Substitutions in a nanobody against a HigA family antidote protein

The target is a bacterial addiction module antidote protein of the HigA family: MLRTKRLPNIHPGEVLREEFMQPLGLSSYRLAKELHVTQPRVNDLVLEKRGVTADMALRLGTYFATGPEFWMNLQQAFELEEAQRAAGTSVSKIRPRDSQKAGQALRPPL

The starting nanobody, numbered sequentially along its chain: QVQLVESGGGLVQVGGSLRLSCVVSGSYSKYAIMGWYRQAPGKRREMVADINVFGNAKYAGSVKGRFTISRDNAKKTSYLQMNNVKPEDTGVYYCRLFLAESYWGQGTQVTVSS

Structure prediction before any mutation:
């Protein structure tokens, strides 16, 4: 078994912080005012304690001119990777429906 | 130090097609959005289309269904396929690369002849 370092999963809050707020000099306070949301909503996202909701994606997509899909795709990729890491091999034990049907078709009749 | 170079502009007949390309060089965020804007004489520069790294595209209403934006992330290139062109599509077309900051190309002239 090869020992490899896994790259950290990229949370949408990291992208917001590193690619937008830091270059623009935007604080969580200022961004919350621009998005018309509470500061804790922005701060929790920036600290990676909360994901991007569809509502927040609409607001971020409007303010930064990215569109909401940019933020929803980041969230989707993060969630799928987290789920894959948490599941380990348990999902691979699920038999696809087609392979179950194929198995039944090979069984002889009574 | 980001540079954007447009190509593919020129003269096109009404109802015809033209493909614009924009090659980006230099260091920029992998999340940058690639876009196309245009400016007709006496008018403000307007958005035509943009596309994010995930392939989600947006279009101005005046070009929807006629123009298609695409991007090749490996080649650092965006494309604007212009089909069924109209006289009002005449103008200087600028490619844009943006996220926090914006970078613009020099522009390429598109002239639609009747």

All structures and changes in binding here are computed predictions, and none has been checked by measurement.

Is the variant with arginine in place of Lys58, in the binder's CDR2, going to bind worse? Prediction: No, better. Lysine only grazes the target's Ala65–Gly67 loop, whereas arginine hydrogen-bonds to the Ala65 backbone, probably helped by its longer reach. This variant becomes the baseline.

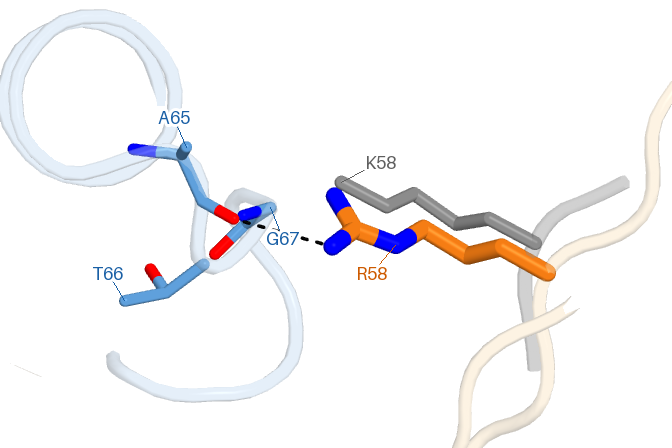
Arginine (orange) in place of Lys58 (gray), with target Ala65, Thr66 and Gly67 (blue). These views use one predicted model apiece and draw its polar contacts as dashes; a bond that most other predictions lack is treated as absent in the text.

Assume glutamate replaces Ala100 in CDR3. Is binding expected to drop? Prediction: Yes, steeply. Alanine rests against the target's Leu24, and the variant has no reliable modelled pose. A larger, charged group may be unwelcome beside that leucine.

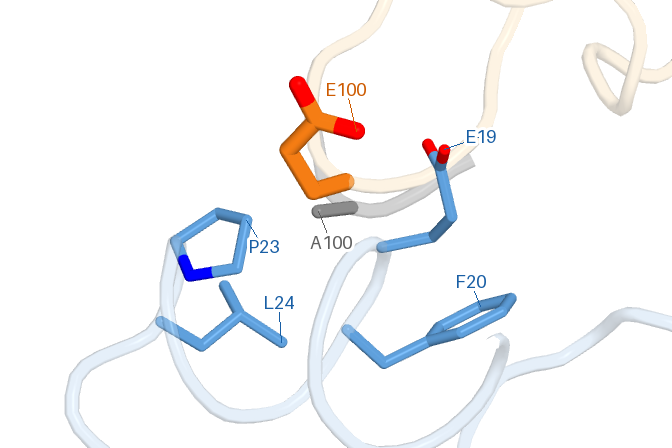
Glutamate in place of Ala100, with target Glu19, Phe20, Pro23 and Leu24.

Is there any benefit from serine in place of Leu99 in CDR3? Prediction: None, it is a major liability. Leucine lies against the target's Glu19, Phe20 and Phe70. With serine the complex is uncertain, plausibly because a small polar group cannot cover those rings.

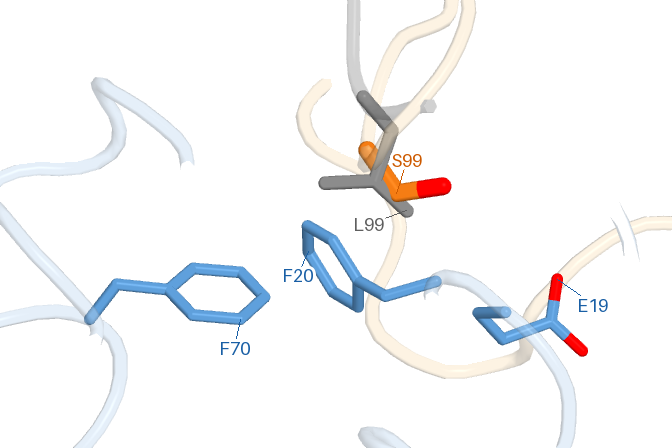
Serine in place of Leu99, with target Glu19, Phe20 and Phe70.

Would phenylalanine in place of Ala100 bind less well than the baseline? Prediction: Yes, far less well. No convincing pose emerges. Since phenylalanine is nonpolar, the difficulty beside the target's Leu24 may be size.

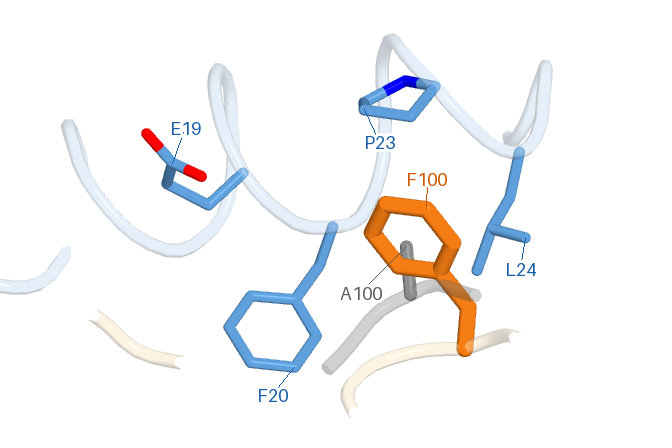
Phenylalanine in place of Ala100, with target Glu19, Phe20, Pro23 and Leu24.

With asparagine in place of Ile33 in CDR1, does the binder hold on more or less avidly? Prediction: Much less avidly, it seems. Isoleucine presses against the target's Thr66, and the variant cannot be placed confidently. A polar amide is probably a poor substitute for that hydrocarbon contact.

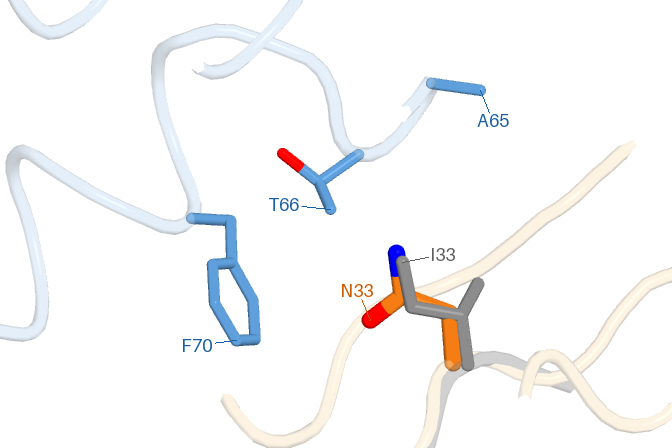
Asparagine in place of Ile33, overlaid on the baseline pose, with target Ala65, Thr66 and Phe70.

Do valine in place of Tyr31 in CDR1 and phenylalanine in place of Ala100 together improve, impair or maintain binding? Prediction: They likely impair it severely. Tyrosine spans the target's Val15, Glu19, Phe70 and Leu74, alanine meets Leu24, and the variant has no dependable pose. Phe100 is damaging alone, so valine's share is unknown.

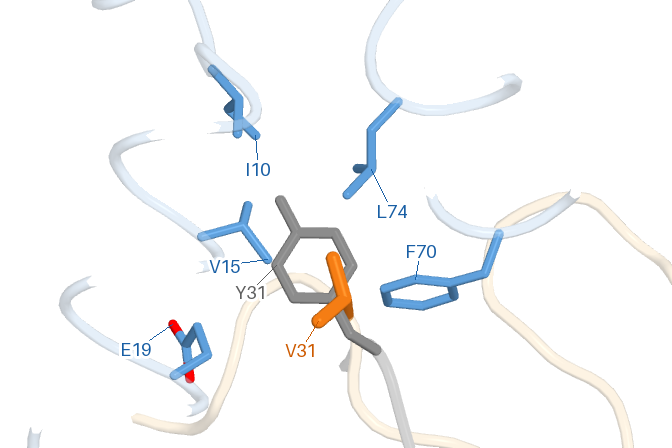
Valine in place of Tyr31, with target Ile10, Val15, Glu19, Phe70 and Leu74.

Is the variant with methionine in place of Ala100 going to bind worse? Prediction: Yes, much worse. Methionine still touches the target's Leu24, but the binder's Leu99 loses contact with target Phe70. Even flexible bulk here seems to disturb its neighbor.

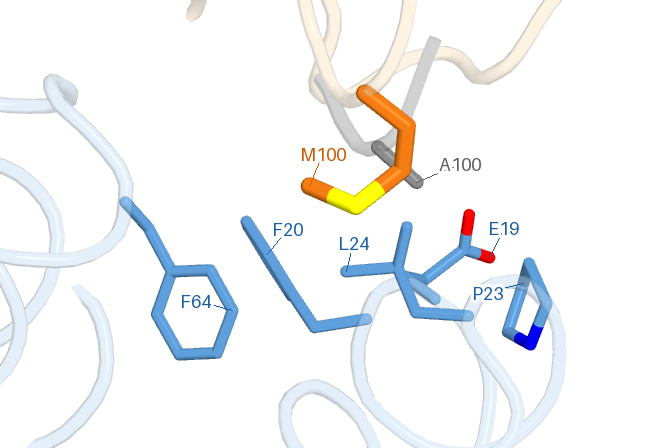
Methionine in place of Ala100, with target Glu19, Phe20, Pro23, Leu24 and Phe64.

Assume arginine replaces Tyr31. Is binding expected to drop? Prediction: Yes, sharply, and the pose becomes uncertain. Although the target's Glu19 offers an opposite charge, tyrosine's other partners, Val15, Phe70 and Leu74, are hydrophobic and probably suit a ring better.

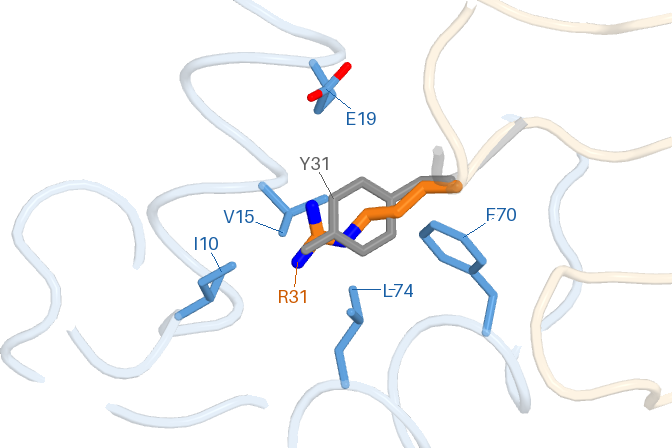
Arginine in place of Tyr31, overlaid on the baseline pose, with target Ile10, Val15, Glu19, Phe70 and Leu74.

Is there any benefit from lysine in place of Tyr31? Prediction: None, it is a serious liability. Again no trustworthy pose appears. Like arginine, lysine presumably brings a charge into a largely nonpolar patch while giving up the ring's broad contact.

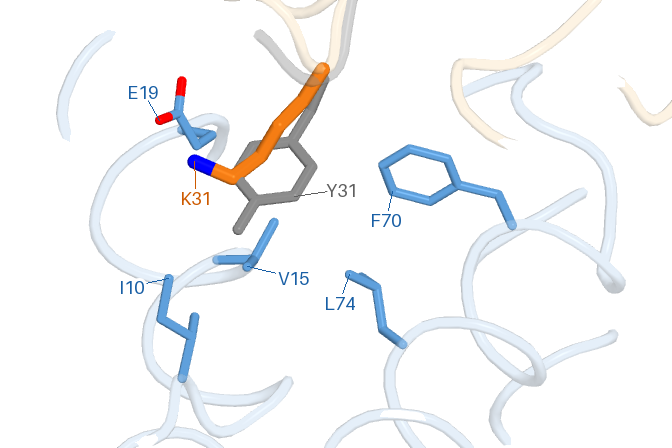
Lysine in place of Tyr31, overlaid on the baseline pose, with target Ile10, Val15, Glu19, Phe70 and Leu74.

Would tyrosine in place of Asn52 in CDR2 bind less well than the baseline? Prediction: Yes, far less well. Tyrosine packs against the target's Glu69 and Phe70, which asparagine only brushes, but the binder shifts. Its Asn56 no longer packs against Glu69, and its Arg58 loses the bond to Ala65. The new contacts apparently cost more than they bring.

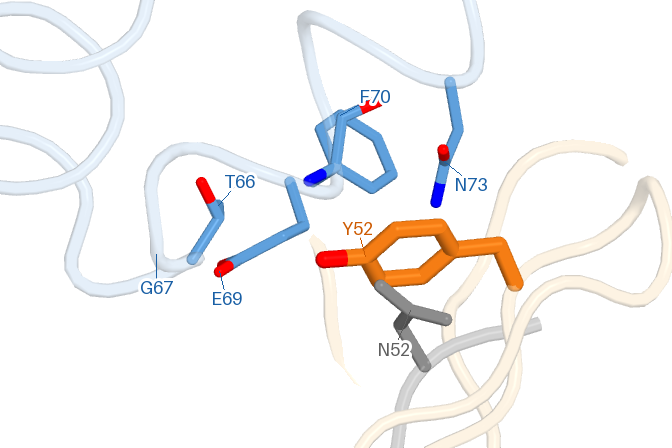
Tyrosine in place of Asn52, with target Thr66, Gly67, Glu69, Phe70 and Asn73.

With threonine in place of Asn56 in CDR2, does the binder hold on more or less avidly? Prediction: More avidly, it seems. Both residues lie against the target's Glu69 and hydrogen-bond to its Asn73, but now the binder's Asn52 bonds to Asn73 too. That extra bond may explain the gain. Thr56 joins Arg58 in the baseline.

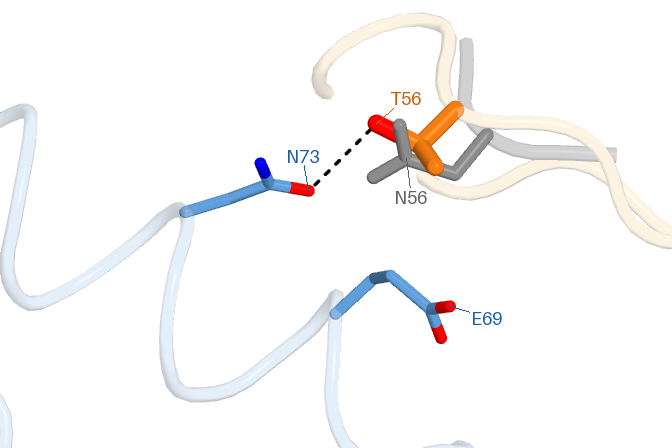
Threonine in place of Asn56, with target Glu69 and Asn73.

Do alanine in place of Asn52 and glycine in place of Arg58 together improve, impair or maintain binding? Prediction: They likely impair it greatly. In the baseline, these side chains hydrogen-bond to the target's Asn73 and to its backbone at Ala65 and Thr66, respectively. Neither replacement can do so, and the pose is unresolved. The two effects cannot be separated.

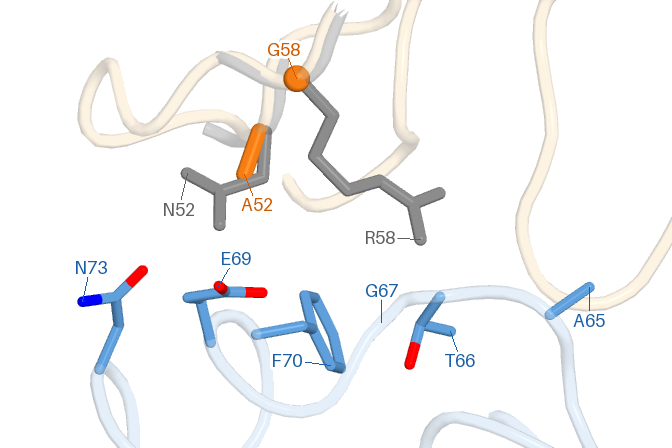
Alanine in place of Asn52 and glycine in place of Arg58, overlaid on the baseline pose, with target Ala65–Gly67, Glu69, Phe70 and Asn73.

Is the variant with aspartate in place of Leu99 going to bind worse? Prediction: Yes, far worse, with no reliable pose. Like serine, aspartate lacks leucine's greasy surface for the target's Phe20 and Phe70, and Glu19 may repel it as well.

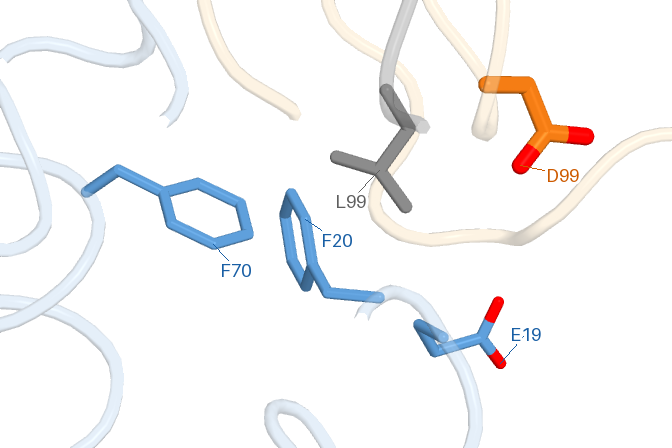
Aspartate in place of Leu99, overlaid on the baseline pose, with target Glu19, Phe20 and Phe70.

Assume isoleucine replaces Tyr31 and glutamate replaces Ile33. Is binding expected to drop? Prediction: Yes, heavily, and the complex becomes uncertain. The ring covering the target's Val15, Glu19, Phe70 and Leu74 is gone, and a charge sits where Ile33 meets target Thr66 and Phe70. Either change could be responsible.

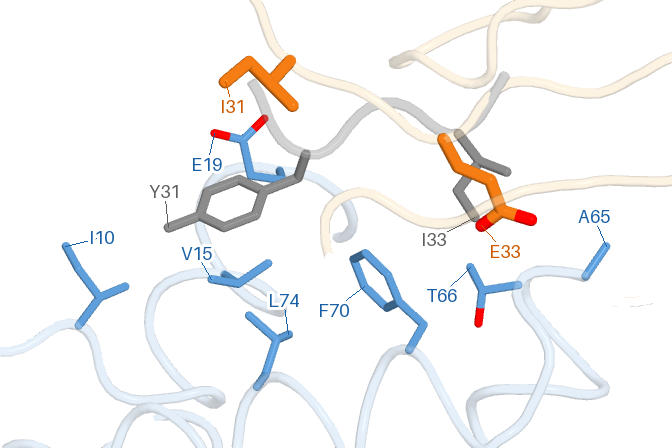
Isoleucine in place of Tyr31 and glutamate in place of Ile33, overlaid on the baseline pose, with target Ile10, Val15, Glu19, Ala65, Thr66, Phe70 and Leu74.

Is there any benefit from histidine in place of Ser29 in CDR1? Prediction: None, it is a large liability. Serine hydrogen-bonds to the target's Glu19, while the variant lacks a credible pose. Histidine can also donate a bond, but its ring may not fit the same geometry.

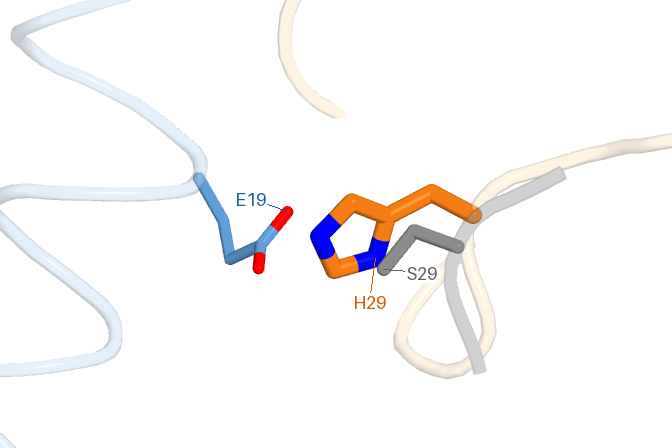
Histidine in place of Ser29, with target Glu19.

Would lysine in place of Arg58 bind less well than the baseline? Prediction: Yes, much less well. Lysine keeps the bond to the target's Thr66 backbone but loses the one to Ala65. Arginine's forked tip seems better at bridging both, though one bond may not explain so large a fall.

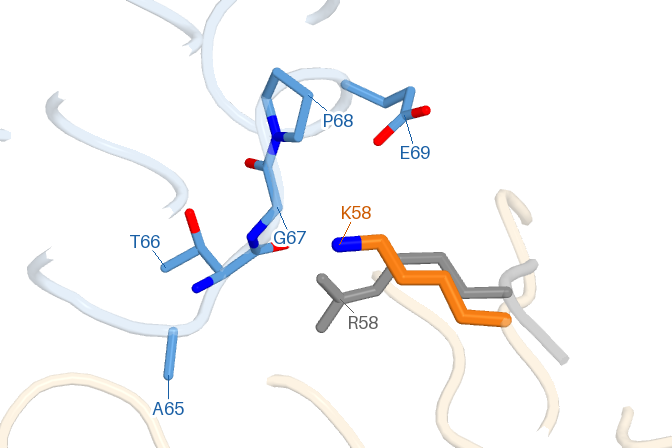
Lysine in place of Arg58, with target Ala65 through Glu69.

With phenylalanine in place of Tyr31 and proline in place of Val53 in CDR2, does the binder hold on more or less avidly? Prediction: More avidly, it seems. Phenylalanine keeps tyrosine's partners on the target and adds Ile10. Proline settles against target Phe70, whereas valine has no consistent contact. Both extend the nonpolar packing, so neither can be credited alone, and both enter the baseline.

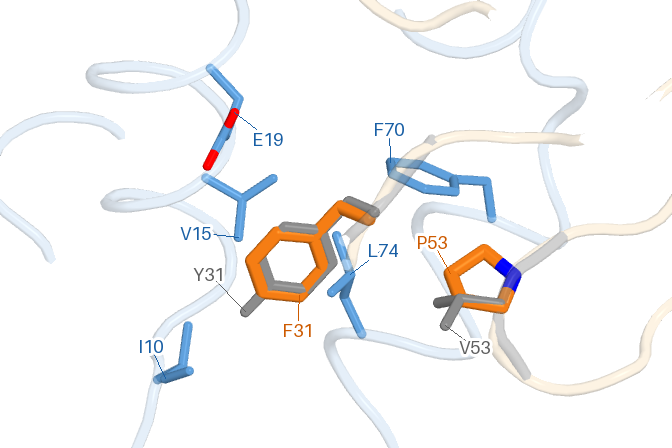
Phenylalanine in place of Tyr31 and proline in place of Val53, with target Ile10, Val15, Glu19, Phe70 and Leu74.

Does tyrosine in place of Thr56 improve, impair or maintain binding? Prediction: It likely maintains it. Tyrosine still lies against the target's Glu69 and hydrogen-bonds to it instead of Asn73, apparently an even trade. The baseline keeps threonine.

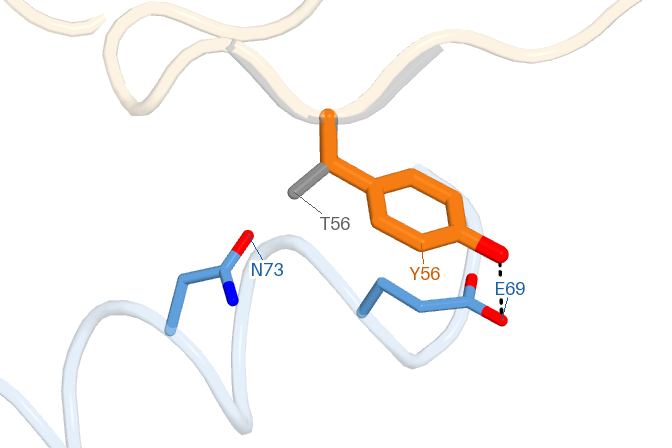
Tyrosine in place of Thr56, with target Glu69 and Asn73.

The best design overall carries Phe31, Pro53, Thr56 and Arg58. It has a confidently modelled interface and is predicted to bind far better than the starting nanobody.

Its sequence is: QVQLVESGGGLVQVGGSLRLSCVVSGSYSKFAIMGWYRQAPGKRREMVADINPFGTARYAGSVKGRFTISRDNAKKTSYLQMNNVKPEDTGVYYCRLFLAESYWGQGTQVTVSS

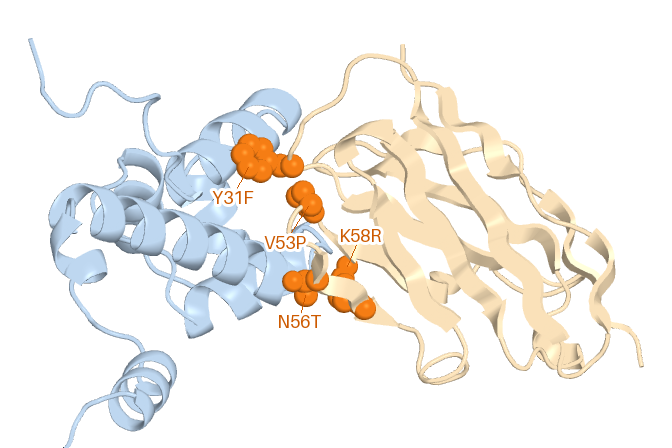
The final complex, with the target in pale blue, the binder in pale orange and the substituted side chains as orange spheres.

Against this target, the predictions favor nonpolar cover for the helical surface around Phe70. On the binder, that means an aromatic ring at 31, isoleucine at 33 and leucine at 99, with Pro53 also meeting target Phe70 and Phe54 lying against target Asn73 and Leu74. Position 100 does best as a small alanine beside target Leu24.

Around that core, they favor well-fitted hydrogen bonds from the binder: Ser29 to target Glu19, Asn52 and Thr56 to target Asn73, and Arg58 to the target backbone at Ala65 and Thr66. Position 56 also accepts tyrosine. They disfavor positive charge at 31, polar side chains at 33 and 99, added bulk at 29, 52 and 100, and lysine at 58.